# Editing a nanobody against a Mesonia Hpt domain-containing protein

The target was an Hpt domain-containing protein from Mesonia.

Target sequence: MKLYNLDDVREMAAGDSDFIKEIVHAFLEEVPIDITQLYEAVQNENKPMVYAIAHKVKPNLQLFGLGLSHEIKQLEGWGKEQESYREDEILAIARRVKDTVLMATEALHKELD

Starting nanobody, numbered sequentially along the chain: QVQLVESGGGLVQAGGSLRLSCAASRRSISSLVNAWFRQAPGKEREFVAKIGGGGGERTYGDSVKGRFTISRDKGKNTVYLQMDSLKPEDTAVYYCAALSLLAYLGGGEEYQYWGQGTQVTVSS

All structures and binding effects described here were predicted by computation, and none was measured.

## G53A + G54E

The first variant replaced two glycines in the binder's CDR2 loop, both of which grazed target F19. Carrying G53A + G54E, the binder was predicted to attach less firmly than the starting design, which remained the parent sequence. The new residues still only brushed F19, so the loop may have given up flexibility for nothing in return.

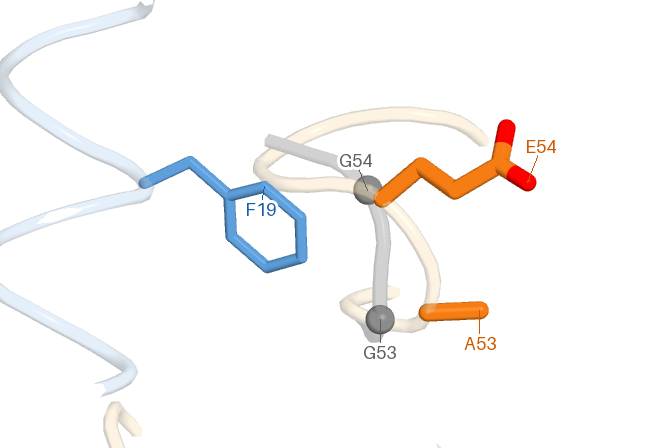
G53A + G54E beside target F19, with old side chains gray, new ones orange and target residues blue. Each close-up shows one of several predicted models, with close polar atoms joined by dashes; the discussion ignores those that don't recur across predictions.

## S28T + L102H

In CDR1, S28 made a backbone hydrogen bond to target E29, while L102 in CDR3 lay against target A26, E30 and N60. The predicted binding outcome, relative to the parent sequence, was a large loss, and both edits were dropped. The variant could not be placed reliably on the target. Burying a polar histidine in place of leucine was a plausible cause, although S28T may have contributed.

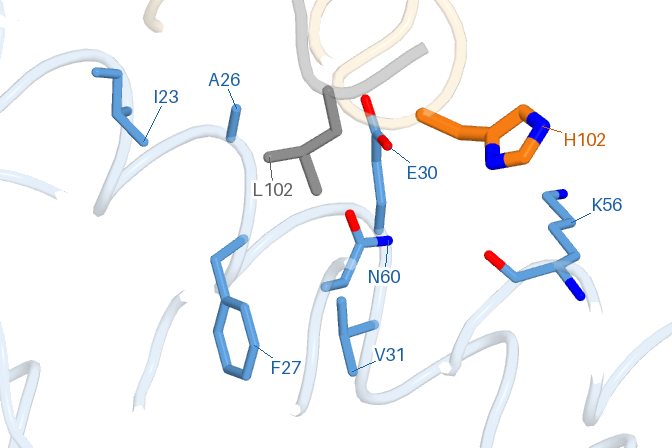
L102H among target I23, A26, F27, E30, V31, K56 and N60.

## S28K + L101R

Positive charges replaced S28, the partner of target E29, and L101, which rested on target F19, E22 and I23. The change seemed to hurt predicted binding badly and was discarded. No dependable bound arrangement emerged. Despite the acidic residues nearby, arginine probably suited the nonpolar F19 and I23 poorly, though its effect was not isolated.

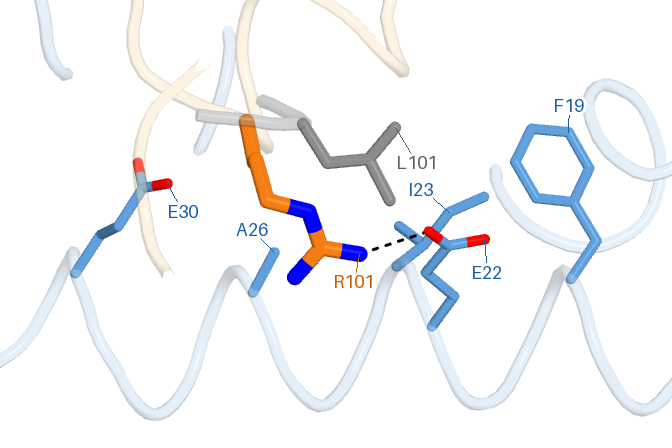
L101R with target F19, E22, I23, A26 and E30.

## S100N

The binder's S100, in CDR3, was hydrogen-bonded to target E30. S100N weakened modelled binding, so serine stayed. Asparagine kept the bond and pressed against E30, and binder L101 reached target A26, but binder R27 no longer lay against E30. The larger amide may have crowded R27 away from their shared glutamate.

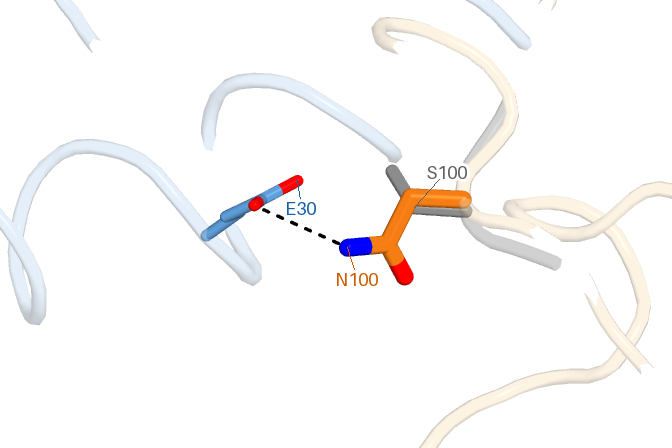
S100N beside target E30.

## S31T

In CDR1, S31 sat against target H25 and A26 and hydrogen-bonded to E29. In the S31T variant, predicted recognition of the target improved, and this became the parent sequence. Threonine kept the H25 and A26 contacts, although both the hydrogen bond and binder R27's salt bridge to E29 disappeared. Its extra methyl group may have fitted the helix surface well enough to outweigh those polar links, for which water competes.

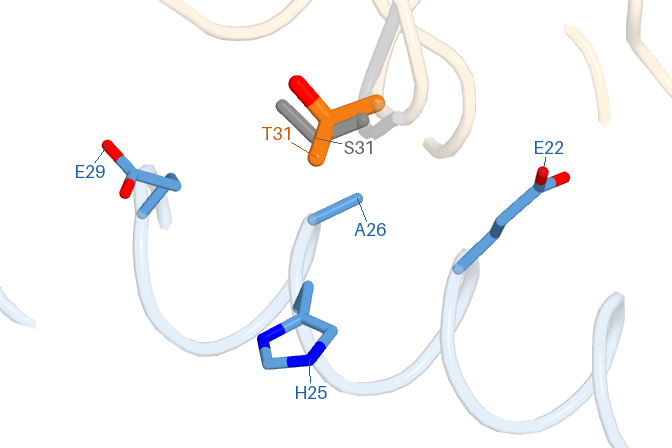
S31T with target E22, H25, A26 and E29.

## R27S + S30P + L101F + L105N

In CDR1, R27 formed a salt bridge with target E30, and S30 touched target E22. In CDR3, L101 covered target F19, E22 and I23, and L105 met target M12 and I23. The main point about these edits was that they greatly weakened the predicted interaction, and none was kept. Without a trustworthy model of the complex, blame could not be assigned: a lost charge, a constrained backbone, a bulky ring and a polar group on a nonpolar patch were all candidates.

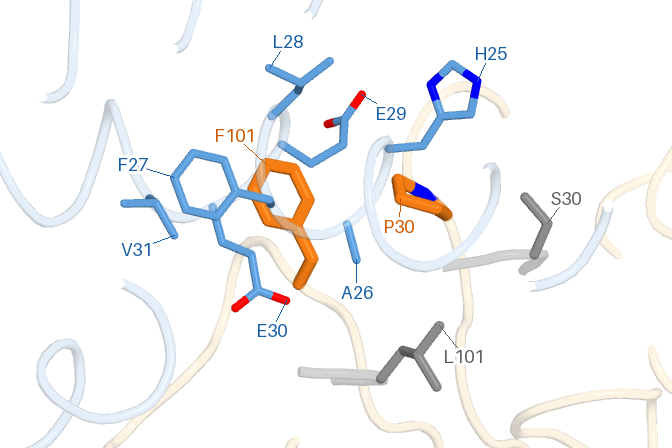
L101F and S30P, with the variant laid onto the earlier design's pose, near target H25, A26, F27, L28, E29, E30 and V31.

## G54P + G106S

Binder G54 only skimmed target F19, and G106 in CDR3 had no lasting contact. With G54P + G106S, the binder was expected to attach more firmly, and both edits entered the parent sequence. P54 settled against F19, as did binder L105, while S106 reached target P59. Either edit could have helped by extending the contact surface.

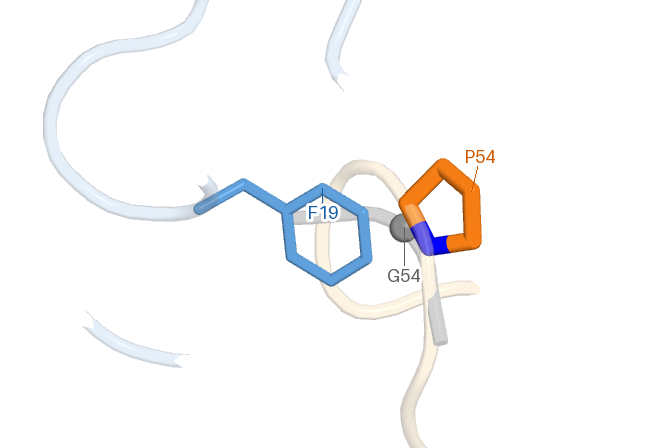
G54P beside target F19.

## Y104L

Although it lay in CDR3, Y104 had no consistent partner on the target. Against the parent sequence, the computed binding outcome for Y104L was a loss, and tyrosine was retained. Leucine found no partner either. Binder R27 and L102 gained contacts with target E29 and E30, respectively, but L101 lost target I23 and L105 lost target F19. The tyrosine may therefore have supported the loop shape that presented those leucines.

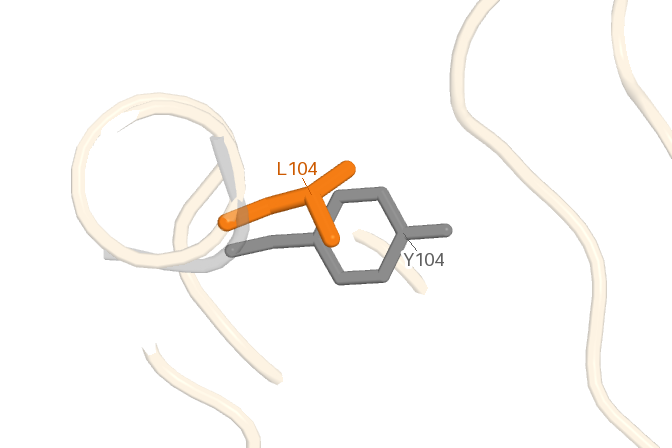
Y104L, with no target residue close enough to be drawn.

## P54S + S100G

This variant removed the proline lying on target F19 and the serine bonded to target E30. The change appeared to hurt modelled binding and was not adopted. S54 still met F19, but G100 scarcely reached E30. Binder L101 added a backbone hydrogen bond to E30 and a contact with target A26, and R27 met target E29. Losing the S100 hydroxyl or the proline's rigidity may have outweighed these additions.

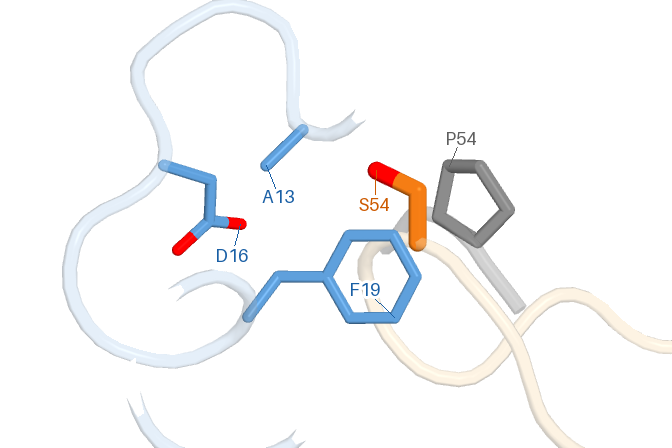
P54S near target A13, D16 and F19.

## T31S

Binder T31, which lay against target H25 and A26, was returned to serine. T31S weakened predicted binding, so threonine remained. The hydrogen bond to target E29 came back, as did binder R27's salt bridge to it, while the H25 contact was lost. Together with the forward edit, this suggested that a close fit on the helix mattered more here than polar links to E29.

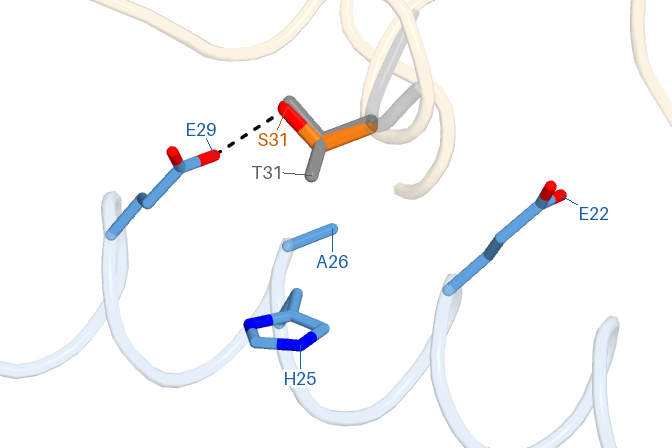
T31S with target E22, H25, A26 and E29.

## G53E

Binder G53 made only glancing contact with target F19. In the G53E variant, computed recognition was poorer than in the parent sequence, and glycine was kept. Glutamate engaged F19 no better, and binder L105 lost its contact with that ring. Since alanine here had also appeared in a poorer variant, the position may have needed glycine's small size or backbone freedom.

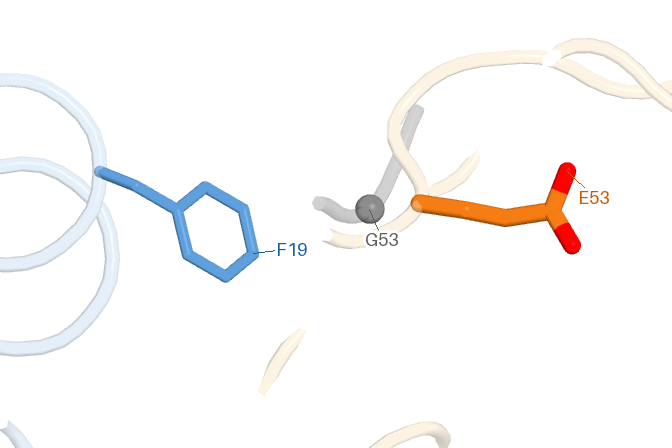
G53E beside target F19.

## S30H

The binder's S30 rested against target E22. The finding for S30H was that it left the predicted interaction about as it was, and the parent sequence stood. Histidine kept the E22 contact, and binder R27 and T31 formed polar links to target E29, but framework residue K74 lost its salt bridge to E22. These gains and losses may have roughly cancelled.

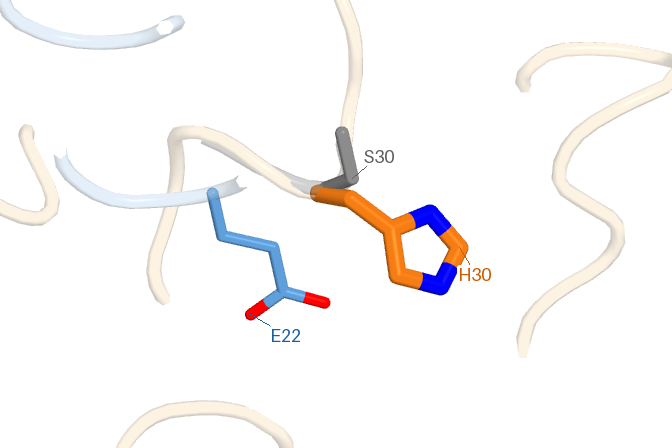
S30H beside target E22.

## S30Q + L101T

Both edited residues touched target E22, and L101 also covered target F19 and I23. Carrying S30Q + L101T, the binder was predicted to attach far less firmly, and the pair was rejected. T101 kept the same neighbours, whereas Q30 only grazed target E22 and H25. Binder K74 lost its salt bridge and S106 left target P59, despite gains that included a backbone hydrogen bond from G55 to target D16. The shorter, more polar threonine probably covered the nonpolar patch less well, though glutamine may have shared the blame.

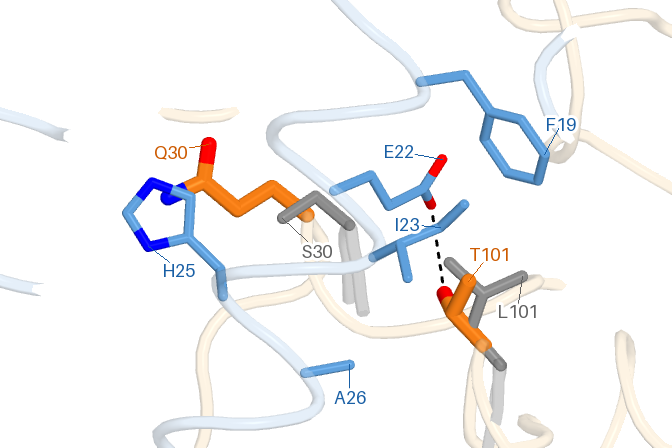
S30Q + L101T with target F19, E22, I23, H25 and A26.

## T31S + L102F

In the parent sequence, T31 met target H25 and A26, and L102 nestled among target A26, F27 and N60. The predicted binding outcome for T31S + L102F was a large loss, and neither edit was carried forward. S31 bonded to target E29, and F102 added target F64 to the leucine's contacts, but binder L105 lost target I23 and S106 lost target P59. Because T31S alone had cost less, the ring probably added to the damage, perhaps by displacing the rest of CDR3.

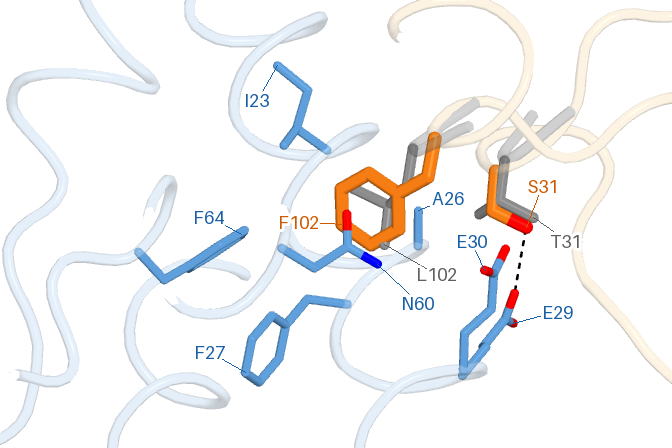
T31S + L102F with target I23, A26, F27, E29, E30, N60 and F64.

## L32F + P54G + L105V + S106T

L32 in CDR1 had no stable contact with the target. P54 lay on target F19, L105 on target M12, F19 and I23, and S106 on target P59. The combined change seemed to help predicted binding, and all four edits passed into the parent sequence. V105 kept the leucine's partners, T106 reached target L63 as well as P59, and binder R27 gained contact with target E29. F32 made no steady contact, and G54 merely brushed F19. The threonine's added nonpolar contact was a plausible explanation, but no single edit could be credited.

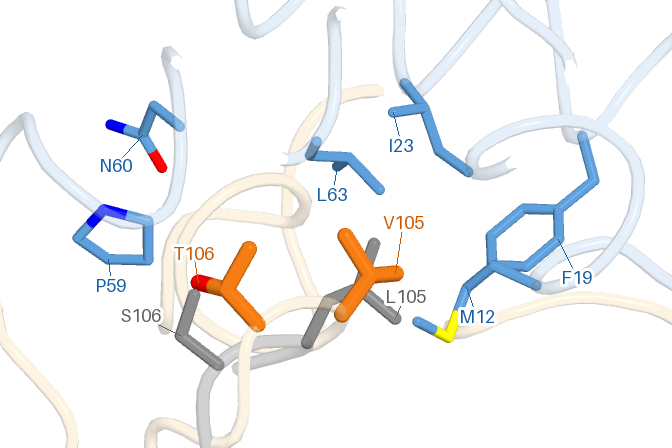
L105V and S106T with target M12, F19, I23, P59, N60 and L63.

## G55R + V105L

G55 in CDR2 lightly touched target D16, and V105 sat on target M12, F19 and I23. G55R + V105L left modelled binding essentially unchanged, so the parent sequence was retained. Arginine only skimmed target A13, A14 and D16, forming no salt bridge, and leucine met the same residues as valine. Position 105 apparently accepted either aliphatic side chain, unless the two edits offset each other.

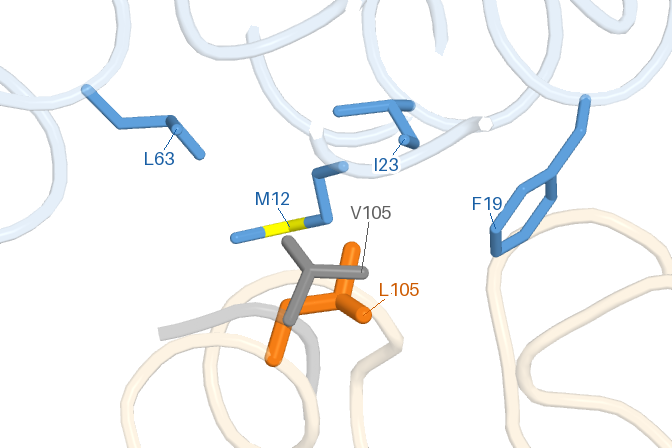
V105L with target M12, F19, I23 and L63.

## G54M + L101V + L102Q + T106F

Binder G54 grazed target F19, and L101 covered target F19, E22 and I23. L102 met target A26, F27 and N60, and T106 met target P59 and L63. In this variant, predicted recognition was far poorer than in the parent sequence, and the edits were discarded.

The binder shifted on the target. M54 lay on target F19, V101 on M12 and F19, and F106 on target Q62 and L63, while Q102 moved to target P59 and L63 and hydrogen-bonded to N60. Binder T31 left target H25 and A26. Changing both central leucines probably removed the anchors of the original arrangement, although the other edits could have contributed.

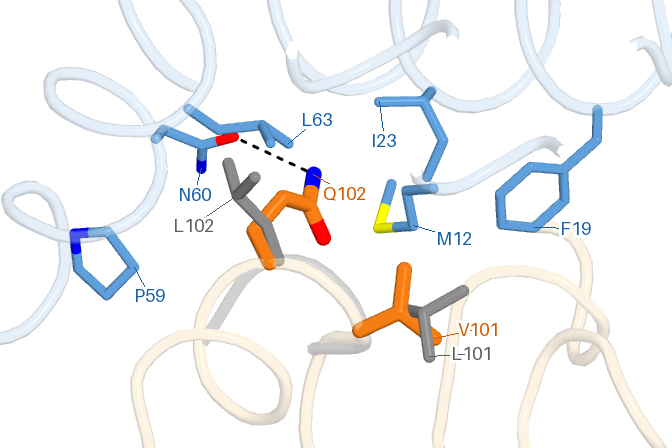
L101V and L102Q, with the old binder laid onto the new pose, near target M12, F19, I23, P59, N60 and L63.

## G56D

G56 in CDR2 made no persistent contact with the target. What mattered about G56D was that it left the computed interaction much the same, and it was not adopted. Aspartate likewise found no partner, consistent with a position outside the interface.

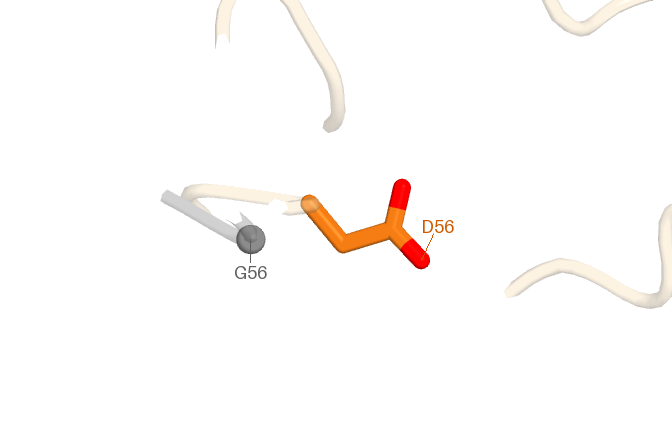
G56D, with no target residue near enough to be shown.

## S31T + L32F + L105V + G106T

The best design overall carried these four net edits, position 54 having returned to glycine. It was predicted to bind far better than the starting nanobody, and its interface was modelled with confidence.

Final sequence: QVQLVESGGGLVQAGGSLRLSCAASRRSISTFVNAWFRQAPGKEREFVAKIGGGGGERTYGDSVKGRFTISRDKGKNTVYLQMDSLKPEDTAVYYCAALSLLAYVTGGEEYQYWGQGTQVTVSS

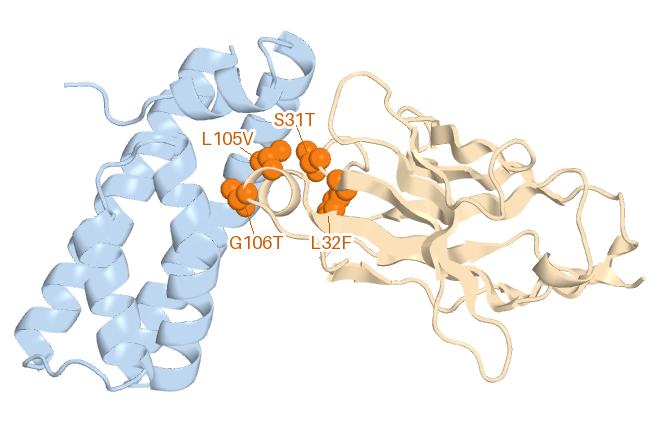
The whole final complex, with the target pale blue, the binder pale orange and side chains that differ from the start as orange spheres.

The predictions favored a binder that laid medium-sized aliphatic side chains from CDR3 across the target's helices. Leucine was preferred at 101, against target F19, E22 and I23, and at 102, against target A26, F27 and N60. Valine or leucine served at 105, over target M12, F19 and I23. Threonine was favored over serine at 31, on target H25 and A26, and the best design also used it at 106, on target P59 and L63. Around this core, binder R27 and K74 formed salt bridges with target E30 and E22, respectively, and the small S100 hydrogen-bonded to E30.

The predictions argued most strongly against replacing L101 or L102: every variant that put a charged, polar or aromatic residue at either position fared far worse, although each also carried other edits. They also disfavored enlarging binder G53 or S100 and exchanging Y104 for leucine. Extra polar links to target E29 were no reliable route to stronger predicted binding, which seemed to depend more on preserving the close nonpolar fit.